Q: The target is a rubrerythrin diiron-binding domain-containing protein from an Omnitrophica bacterium: MKYLRKDKFSKPFTASDILNLALEKEKSSYEFYSKIIEQTKNASLLKLLKQLKDAELGHIRAIKALISK

The starting binder is an antibody Fv: VH: QVQLVQSGAEVKKPGSSVKVSCKASGGTFSNSEFGWVRQAPGQGLEWVGSVNRNNGKANYARKFQGRVTITADKSSNIAYMELTSLRFEDTAVYYCARNFYYRDSSGRYLLTYALDVWGQGTTVTVSS VL: QSALTQPPSASGSPGQSVTISCTGTYNDSLDGNSISWYQQHAGKVPKLMIFEVSKRPSGVPDRFSGSKSGNTASLTVSGLQAEDEADYYCSSGDLVKDIMVFGGGTKLTVL

Folding the sequences together gives this model.
């Protein structure tokens, strides 16, 4: 998470800045679910966590496609 | 179609540096990455790193972190790989290759992390 | 090393099918990764045979097929021909970490 503005001379976010920030957030979420999955024994919760992880992977692919345009 | 043409063979001493070039021509390279792969004599393929042509972002295999720099010139479509502090075990053929986009069945364009076009290779020999 | 393990060699007679395995280091280590296969004849540059687990580039014969089950990706060469004699490498691309890794290679001999 980026800090709120610390001084009045900070540049506004470009579209590229926003997409790269979003990409890093999605990667962090993907890795978070991967870690939690390793520690989870409950079958129903594991199924849900794998679904959430797969959704994050889909978001990562979509953002990467936009950045590469 | 797209062709990748690499610079010529190099003979280097231990401790020196080498810079290999790779020029893309004959087609559209946009939305692709240059990958670098090496192969020591009698050995397998080893990924060195990559660079995104459009934004210059590079990624490196951990083994090469700190010794390799991979760059691209967007206007000329030339990529460069520079390897420093050369060792005997750096003797290899160095390939550049294209990491391309594919449109999947859902209509998304995805970077494949597959290398569909390969340069001819550049032999780098490190000997004293 | 988060390596991909391939058998060092494989063999088959003309007309047979041969399957080459590519195994990750732990359960689900290939999940979400792009798997590709490369053919390399002696003295030649590698050629992409399969990408994204099972897709064939234009010009690759349909007797080359790829699959994945659990932690193992497989390349199957059916109707084996003399020109299939080559080294075969798998690779795994991690789009979260933006890295690739190759397997150690399998020398396919046509008997």
């Amino acid at each position: 998470m980026k800090y709120l503005r610390k001084d009045k001379f900070s540049k506004p976010f470009t579209a590229s800045d926003i997409l790269n920030l979003a990409l890093e957030k999605e990667k962090s979420s993907y890795e978070f679910y991967s870690k939690i999955i390793e520690q989870t024994k409950n079958a129903s919760l594991l199924k849900l966590l794998k679904q959430l992880k797969d959704a994050e992977l889909g978001h990562i692919r979509a953002i990467k496609a936009l950045i590469s345009k | 179609q797209v062709q990748l043409v690499q610079s010529g063979a190099e003979v280097k001493k231990p401790g020196s540096s080498v810079k290999v070039s790779c020029k893309a021509s004959g087609g559209t390279f946009s939305n692709s990455e240059f990958g670098w792969v090496r192969q020591a004599p009698g050995q397998g393929l080893e990924w060195v790193g990559s660079v995104n042509r459009n934004n210059g972002k590079a990624n490196y295999a951990r083994k090469f972190q700190g010794r390799v720099t991979i760059t691209a010139d967007k206007s000329s479509n030339i990529a460069y790989m520079e390897l420093t502090s050369l060792r005997f075990e750096d003797t290899a053929v160095y390939y550049c290759a294209r990491n391309f986009y594919y449109r999947d069945s859902s209509g998304r364009y995805l970077l494949t992390y597959a290398l569909d076009v390969w340069g001819q290779g550049t032999t780098v020999t490190v000997s004293s | 090393q988060s390596a991909l393990t391939q058998p060092p060699s494989a063999s088959g007679s003309p007309g047979q099918s041969v399957t080459i395995s590519c195994t990750g280091t732990y359960n689900d280590s290939l999940d979400g990764n792009s798997i590709s296969w490369y053919q390399q004849h002696a003295g030649k540059v590698p050629k992409l045979m399969i990408f994204e687990v099972s897709k064939r580039p234009s010009g690759v014969p349909d007797r080359f097929s790829g699959s994945k089950s659990g932690n193992t990706a497989s390349l199957t060469v059916s109707g084996l021909q003399a020109e299939d004699e080559a080294d075969y490498y798998c690779s795994s691309g991690d789009l979260v970490k933006d890295i690739m890794v190759f397997g150690g290679g399998t020398k396919l001999t046509v008997l």

A: Every structure here, like every gain, loss or neutral effect, is a computational estimate rather than a measurement.

Q: With each chain numbered sequentially, does VH N31D make a better or a worse binder?

A: Neither; predicted binding stays comparable, and the starting design remains the current lead. VH N31, in CDR-H1, only grazes target S68 and K69. Aspartate could in principle pair with that lysine, but it forms no lasting contact.

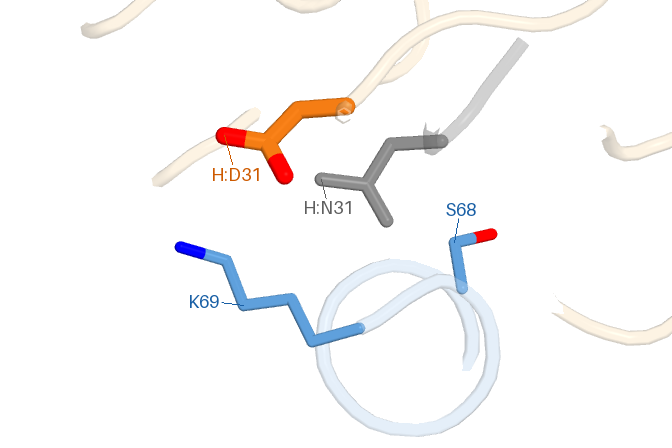
VH N31D is shown near target S68 and K69, with the old side chain gray, the new one orange and target residues blue. Only one of the repeated predictions is pictured each time, with dashes for its possible hydrogen bonds; the discussion ignores those that don't recur across predictions.

Q: What happens to binding in the VL K97V variant?

A: It is predicted to go down, so the lysine stays. VL K97, in CDR-L3, only brushes target E31, and the valine variant cannot be placed reliably on the target. A positive charge near that glutamate may help, but so faint a contact does not really explain the loss.

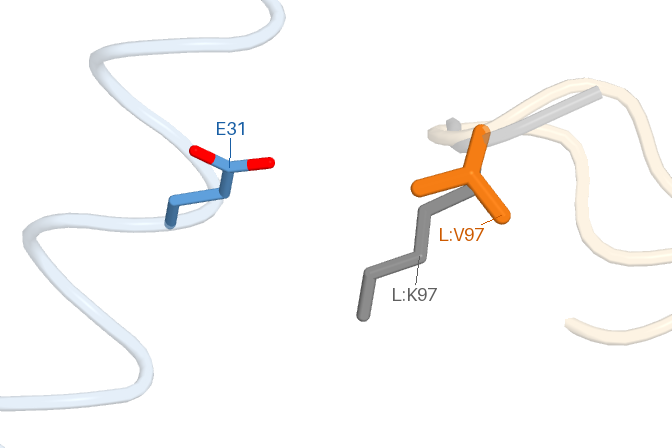
VL K97V is shown with target E31.

Q: Could VL D98A weaken the interaction?

A: Yes, it is expected to, and it is not kept. VL D98, in CDR-L3, forms salt bridges with target K27 and K64. Alanine has no charge to offer these lysines, which probably accounts for the loss, although the variant's binding geometry is uncertain.

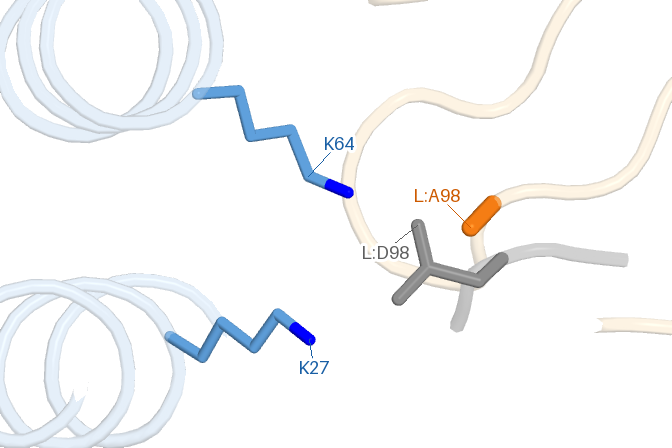
VL D98A is shown with target K27 and K64.

Q: Should VH Y109E go into affinity maturation?

A: It is optional; computed binding seems unaffected, and the current lead keeps tyrosine. VH Y109, in CDR-H3, hardly reaches target A65. Glutamate lies against target K69 and forms a salt bridge with it, while VH N54 gains a hydrogen bond to that lysine's backbone. The new pairing may only just repay the cost of drawing charged groups out of water.

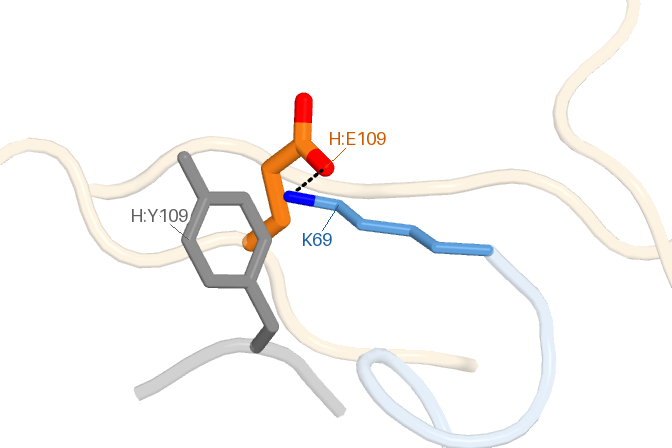
VH Y109E is shown with target K69, with the old binder laid onto the new pose.

Q: Would VH Y101L help or hurt?

A: It is predicted to help, and this variant becomes the current lead. The CDR-H3 tyrosine rests on target S68 and hydrogen-bonds to it, whereas leucine settles against target A65 and K69. Hydrogen bonds also appear between the backbones of VH S32 and target S68, and from VH N54 to the backbone of target I67 and K69. Leucine suits alanine's methyl group and lysine's hydrocarbon stem, and its smaller size may let neighboring loops close around the end of the target helix.

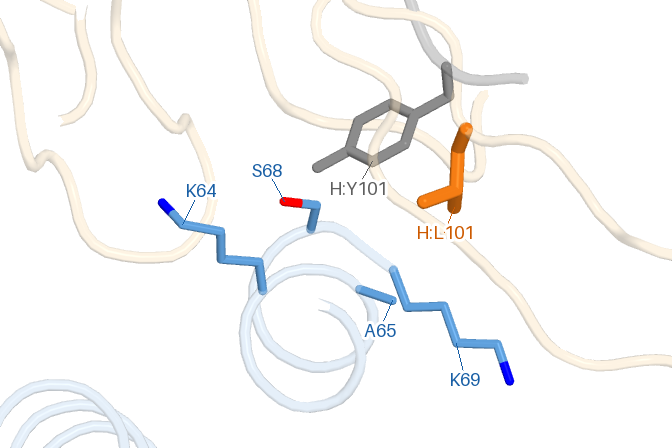
VH Y101L is shown with target K64, A65, S68 and K69.

Q: Which direction does binding move with VH S30L and VL G32L together?

A: Downward in the prediction, so neither is kept. VH S30, in CDR-H1, skims target K69, and VL G32, in CDR-L1, skims target Y30, L57 and R61. Neither leucine finds a stable partner. VL L95 gains packing against target L57, but target S68 loses its backbone hydrogen bond with VH S32 and its packing with VH L111. The added bulk may shift the binder, though the blame cannot be pinned on either substitution.

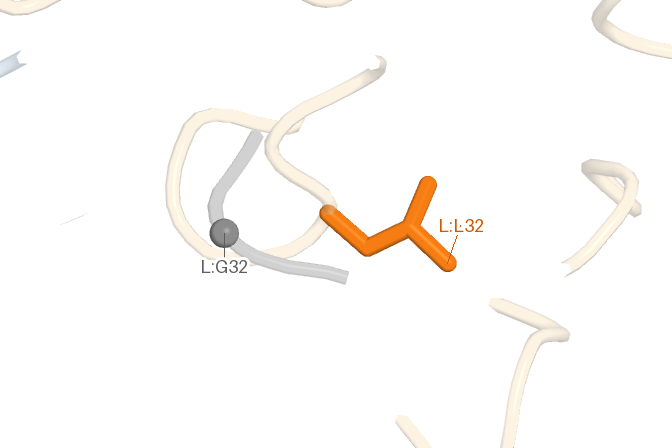
VL G32L is shown with the old binder laid onto the new pose and no target residue near enough to draw.

Q: Is the binder better or worse with VH L111Y?

A: Better, as modelled, and this is now the current lead. Leucine at this CDR-H3 position leans on target S68. Tyrosine stretches along target R61, K64, A65 and S68, and its backbone hydrogen-bonds with R61. A broad ring plausibly suits this run of helical surface.

Elsewhere, VH N52 gains a hydrogen bond to the backbone of target I67, VL D31 a salt bridge with target K53, and VL L95 packing against target L57. VH Y113 and VL L95 give up their hydrogen bonds to target K64.

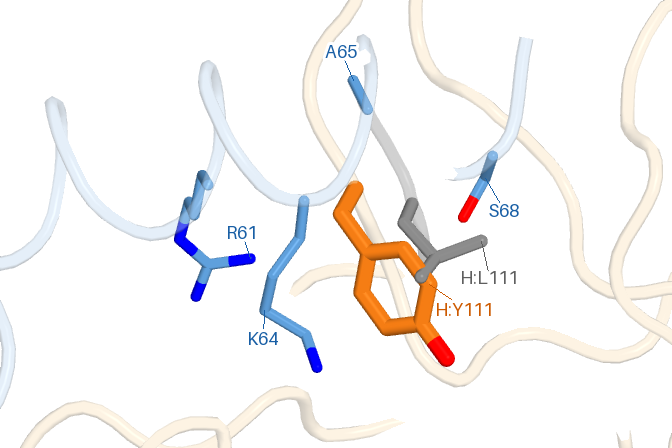
VH L111Y is shown with target R61, K64, A65 and S68.

Q: What does VL D98E do to binding?

A: Predicted binding falls, so aspartate stays. Glutamate preserves the salt bridges to target K27 and K64 and adds packing against K27, but it also brings its negative charge close to target E24. VH L101 gains contact with target S68, while VH L110 loses its packing against target R61. Taken with the alanine result, this suggests that the site needs an acid, and a short one.

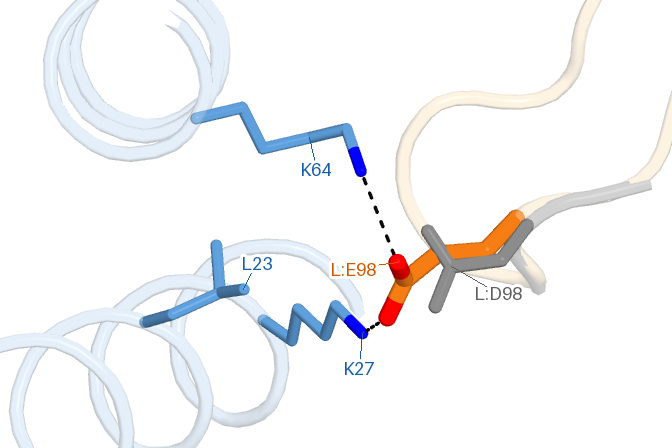
VL D98E is shown with target L23, K27 and K64.

Q: Could VH Y111T combined with VL D31L weaken the interaction?

A: Yes, the computed loss is large, and both are set aside. Threonine keeps none of the tyrosine's steady contacts with target R61, K64, A65 and S68. In CDR-L1, leucine trades the salt bridge to target K53 for glancing contact with target Y30 and K53. VH N52 also loses its hydrogen bond to target I67. Lost surface coverage and lost charge pairing could each matter, and this variant does not separate them.

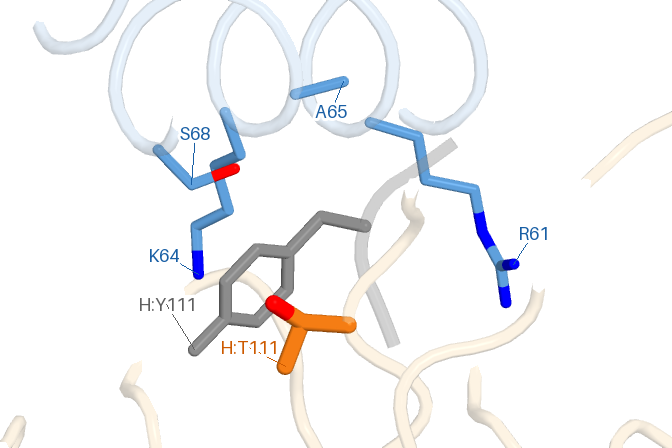
VH Y111T is shown with target R61, K64, A65 and S68.

Q: Does VL L95F belong in affinity maturation?

A: Yes; it seems to boost modelled binding and joins the current lead. In CDR-L3, leucine sits against target L57, R61 and K64, and phenylalanine against L57 and R61. No new contact explains the gain, but a flat ring may fit the target's leucine and the stem of its arginine more snugly.

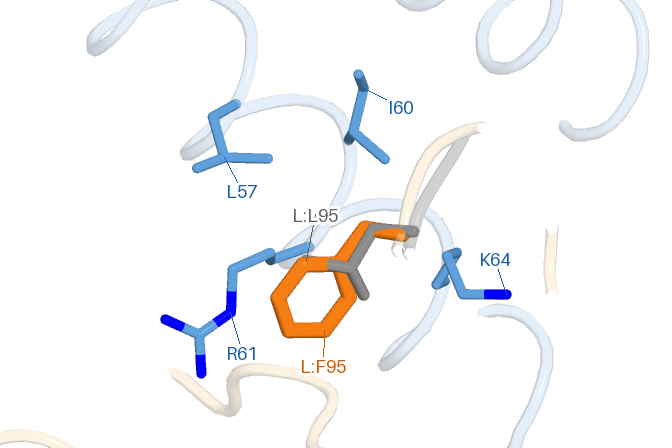
VL L95F is shown with target L57, I60, R61 and K64.

Q: Would VH E33K help or hurt the interaction?

A: It is expected to hurt, so glutamate stays. VH E33, in CDR-H1, hydrogen-bonds to target S68, whereas lysine makes no consistent contact. The salt bridge between VL D31 and target K53 also goes, although the VL F95 backbone gains a hydrogen bond to target K64. Lysine's side chain cannot accept a hydrogen bond, and its charge probably suits this basic stretch of the target poorly.

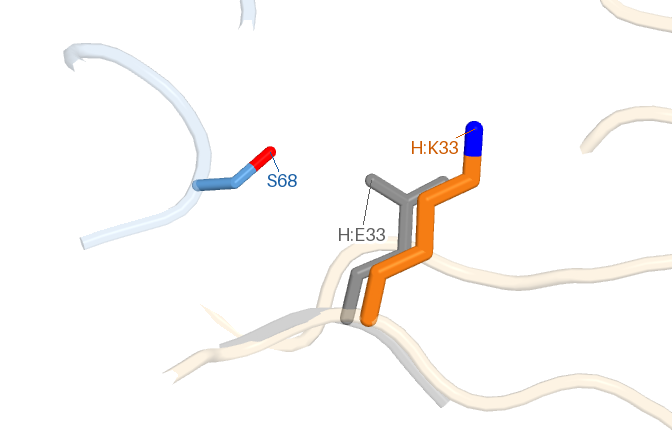
VH E33K is shown with target S68.

Q: Which way does binding move with VH N31K plus VH N54Y?

A: Downward, by prediction, and the current lead stands. At VH 31, a marginal contact with target S68 becomes packing against S68 and K69. At VH 54, in CDR-H2, hydrogen bonds to the backbone of target I67 and K69 give way to packing against target S16 and I67. VH S32 also loses a hydrogen bond to the backbone of target S68. The new packing seems a poor exchange for those bonds, though neither substitution is assessed alone.

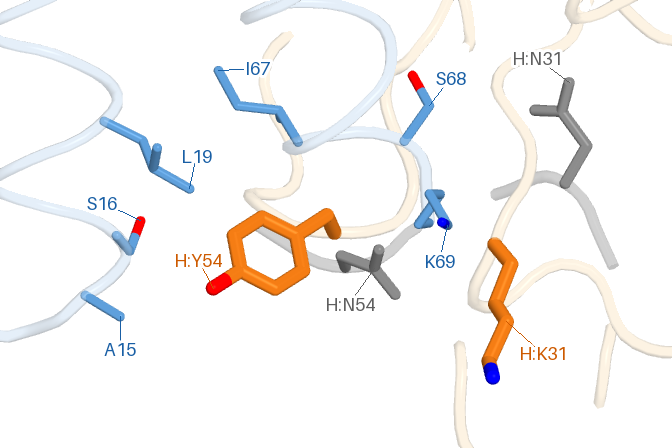
VH N54Y and VH N31K are shown with target residues including S16, I67, S68 and K69.

Q: Do VH L110Y and VH T112Y together make a better or a worse binder?

A: A better one in the prediction, and both enter the current lead. In CDR-H3, VH L110 rests against target R61 and A62, while its replacement only grazes target A65. VH 112 just brushes target R61 before and after.

VH S32 gains a hydrogen bond to the backbone of target I67 as VH N54 loses its own. VH Y109 gains packing against target A65, and VH Y111 loses some of its hold on target R61. The tyrosines may reshape the loop, but their direct contacts do not explain the gain, and neither can take sole credit.

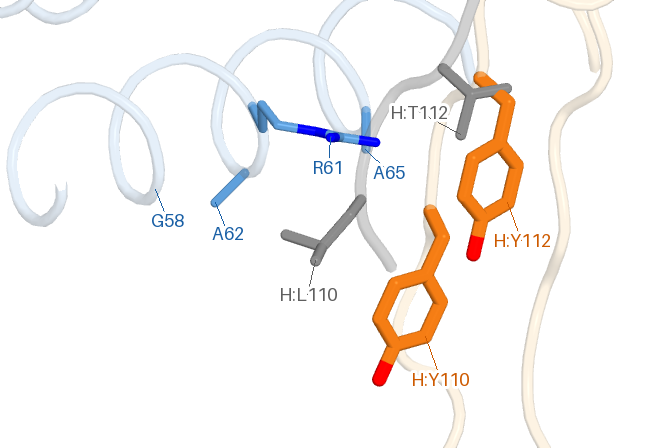
VH L110Y and VH T112Y are shown with target G58, R61, A62 and A65.

Q: What happens to binding in the VH Y109F variant?

A: It is predicted to stay put, so the current lead is unchanged. Tyrosine lies against target A65 and K69, and phenylalanine against K69 alone. The hydroxyl appears dispensable, and the neutral glutamate variant in the starting design also points to a tolerant position.

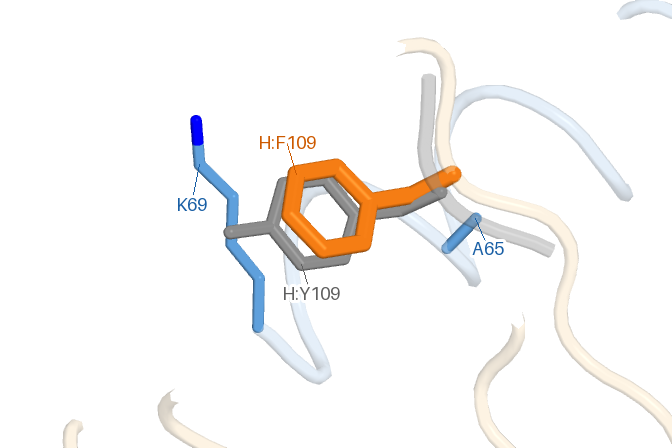
VH Y109F is shown with target A65 and K69.

Q: Could VH S32Y weaken the interaction?

A: Yes, modelled binding weakens, and serine stays. This CDR-H1 serine hydrogen-bonds to the backbone of target I67 and S68. Tyrosine replaces those bonds with packing against target K69. VH N54 regains its bond to target I67, but VH Y109 slips off target A65. A small polar residue probably approaches the helix end in a way that a ring cannot.

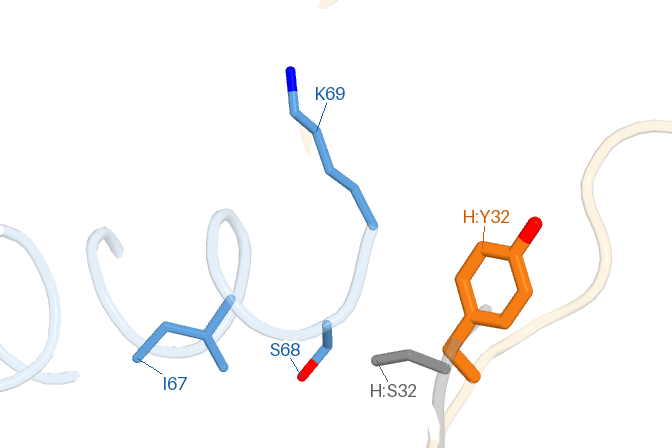
VH S32Y is shown with target I67, S68 and K69.

Q: Should VH Y111R go into affinity maturation?

A: No; it sharply undermines predicted binding. The tyrosine covers target K64, A65 and S68, and its backbone hydrogen-bonds to target R61. The arginine variant yields no dependable structure of the complex, so its contacts are unknown. Repulsion from target R61 and K64 could compound the loss of the ring.

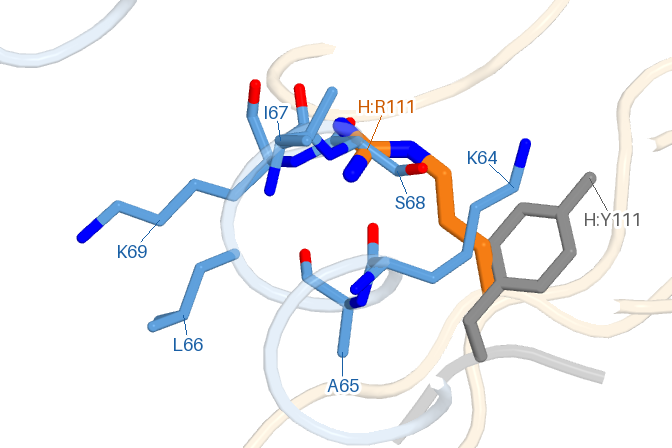
VH Y111R is shown with target K64 through K69, with the variant laid onto the earlier design's pose.

Q: Would going back to leucine, with VH Y111L, help or hurt?

A: It is computed to hurt, so tyrosine stays. Leucine keeps the same packing partners and the backbone hydrogen bond to target R61. However, VH S32 and VH N52 lose their bonds to the backbone of target I67, and VH Y109 no longer rests on target A65. New hydrogen bonds from VH N52 to target S68 and from VH N54 to target I67 apparently do not compensate. The larger ring may both fill this site and help position the neighboring loops.

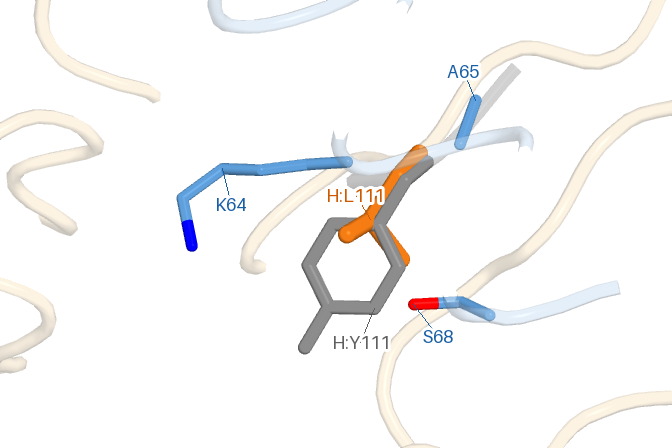
VH Y111L is shown with target K64, A65 and S68.

Q: Which design is best overall?

A: The one carrying VH Y101L, L110Y, L111Y and T112Y with VL L95F. It is predicted to bind far better than the starting design, and its interface is modelled with confidence.

Its sequence is: VH: QVQLVQSGAEVKKPGSSVKVSCKASGGTFSNSEFGWVRQAPGQGLEWVGSVNRNNGKANYARKFQGRVTITADKSSNIAYMELTSLRFEDTAVYYCARNFLYRDSSGRYYYYYALDVWGQGTTVTVSS VL: QSALTQPPSASGSPGQSVTISCTGTYNDSLDGNSISWYQQHAGKVPKLMIFEVSKRPSGVPDRFSGSKSGNTASLTVSGLQAEDEADYYCSSGDFVKDIMVFGGGTKLTVL

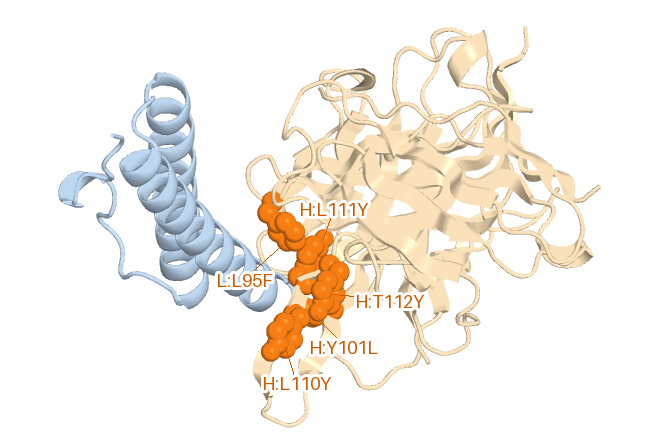
The whole final complex is shown with the target pale blue, the binder pale orange and side chains that differ from the start as orange spheres.

Q: What does this target want from a binder?

A: The predictions favor aromatic and nonpolar side chains along the target's last helix: tyrosine at VH 111 over target K64, A65 and S68, a compact leucine at VH 101 against target A65, S68 and K69, and phenylalanine at VL 95 beside target R61. They also favor tyrosines at VH 110 and 112 as a pair, perhaps indirectly, while VH 109 tolerates the substitutions tried.

At the helix end, they favor small polar residues, with VH S32, N52 and N54 hydrogen-bonding to the target backbone from I67 to K69. Target K27 and K64 are best served by a short acid at VL 98. VL E52 pairs with target R61, and VL V96 rests on target Y30 and E31, though no variant probes these positions.

The predictions argue against removing or lengthening the acid at VL 98, replacing VL K97 with valine, placing positive charge at VH 33 or 111, giving up the ring at VH 111, and trading the hydrogen bonds at the helix end for bulk.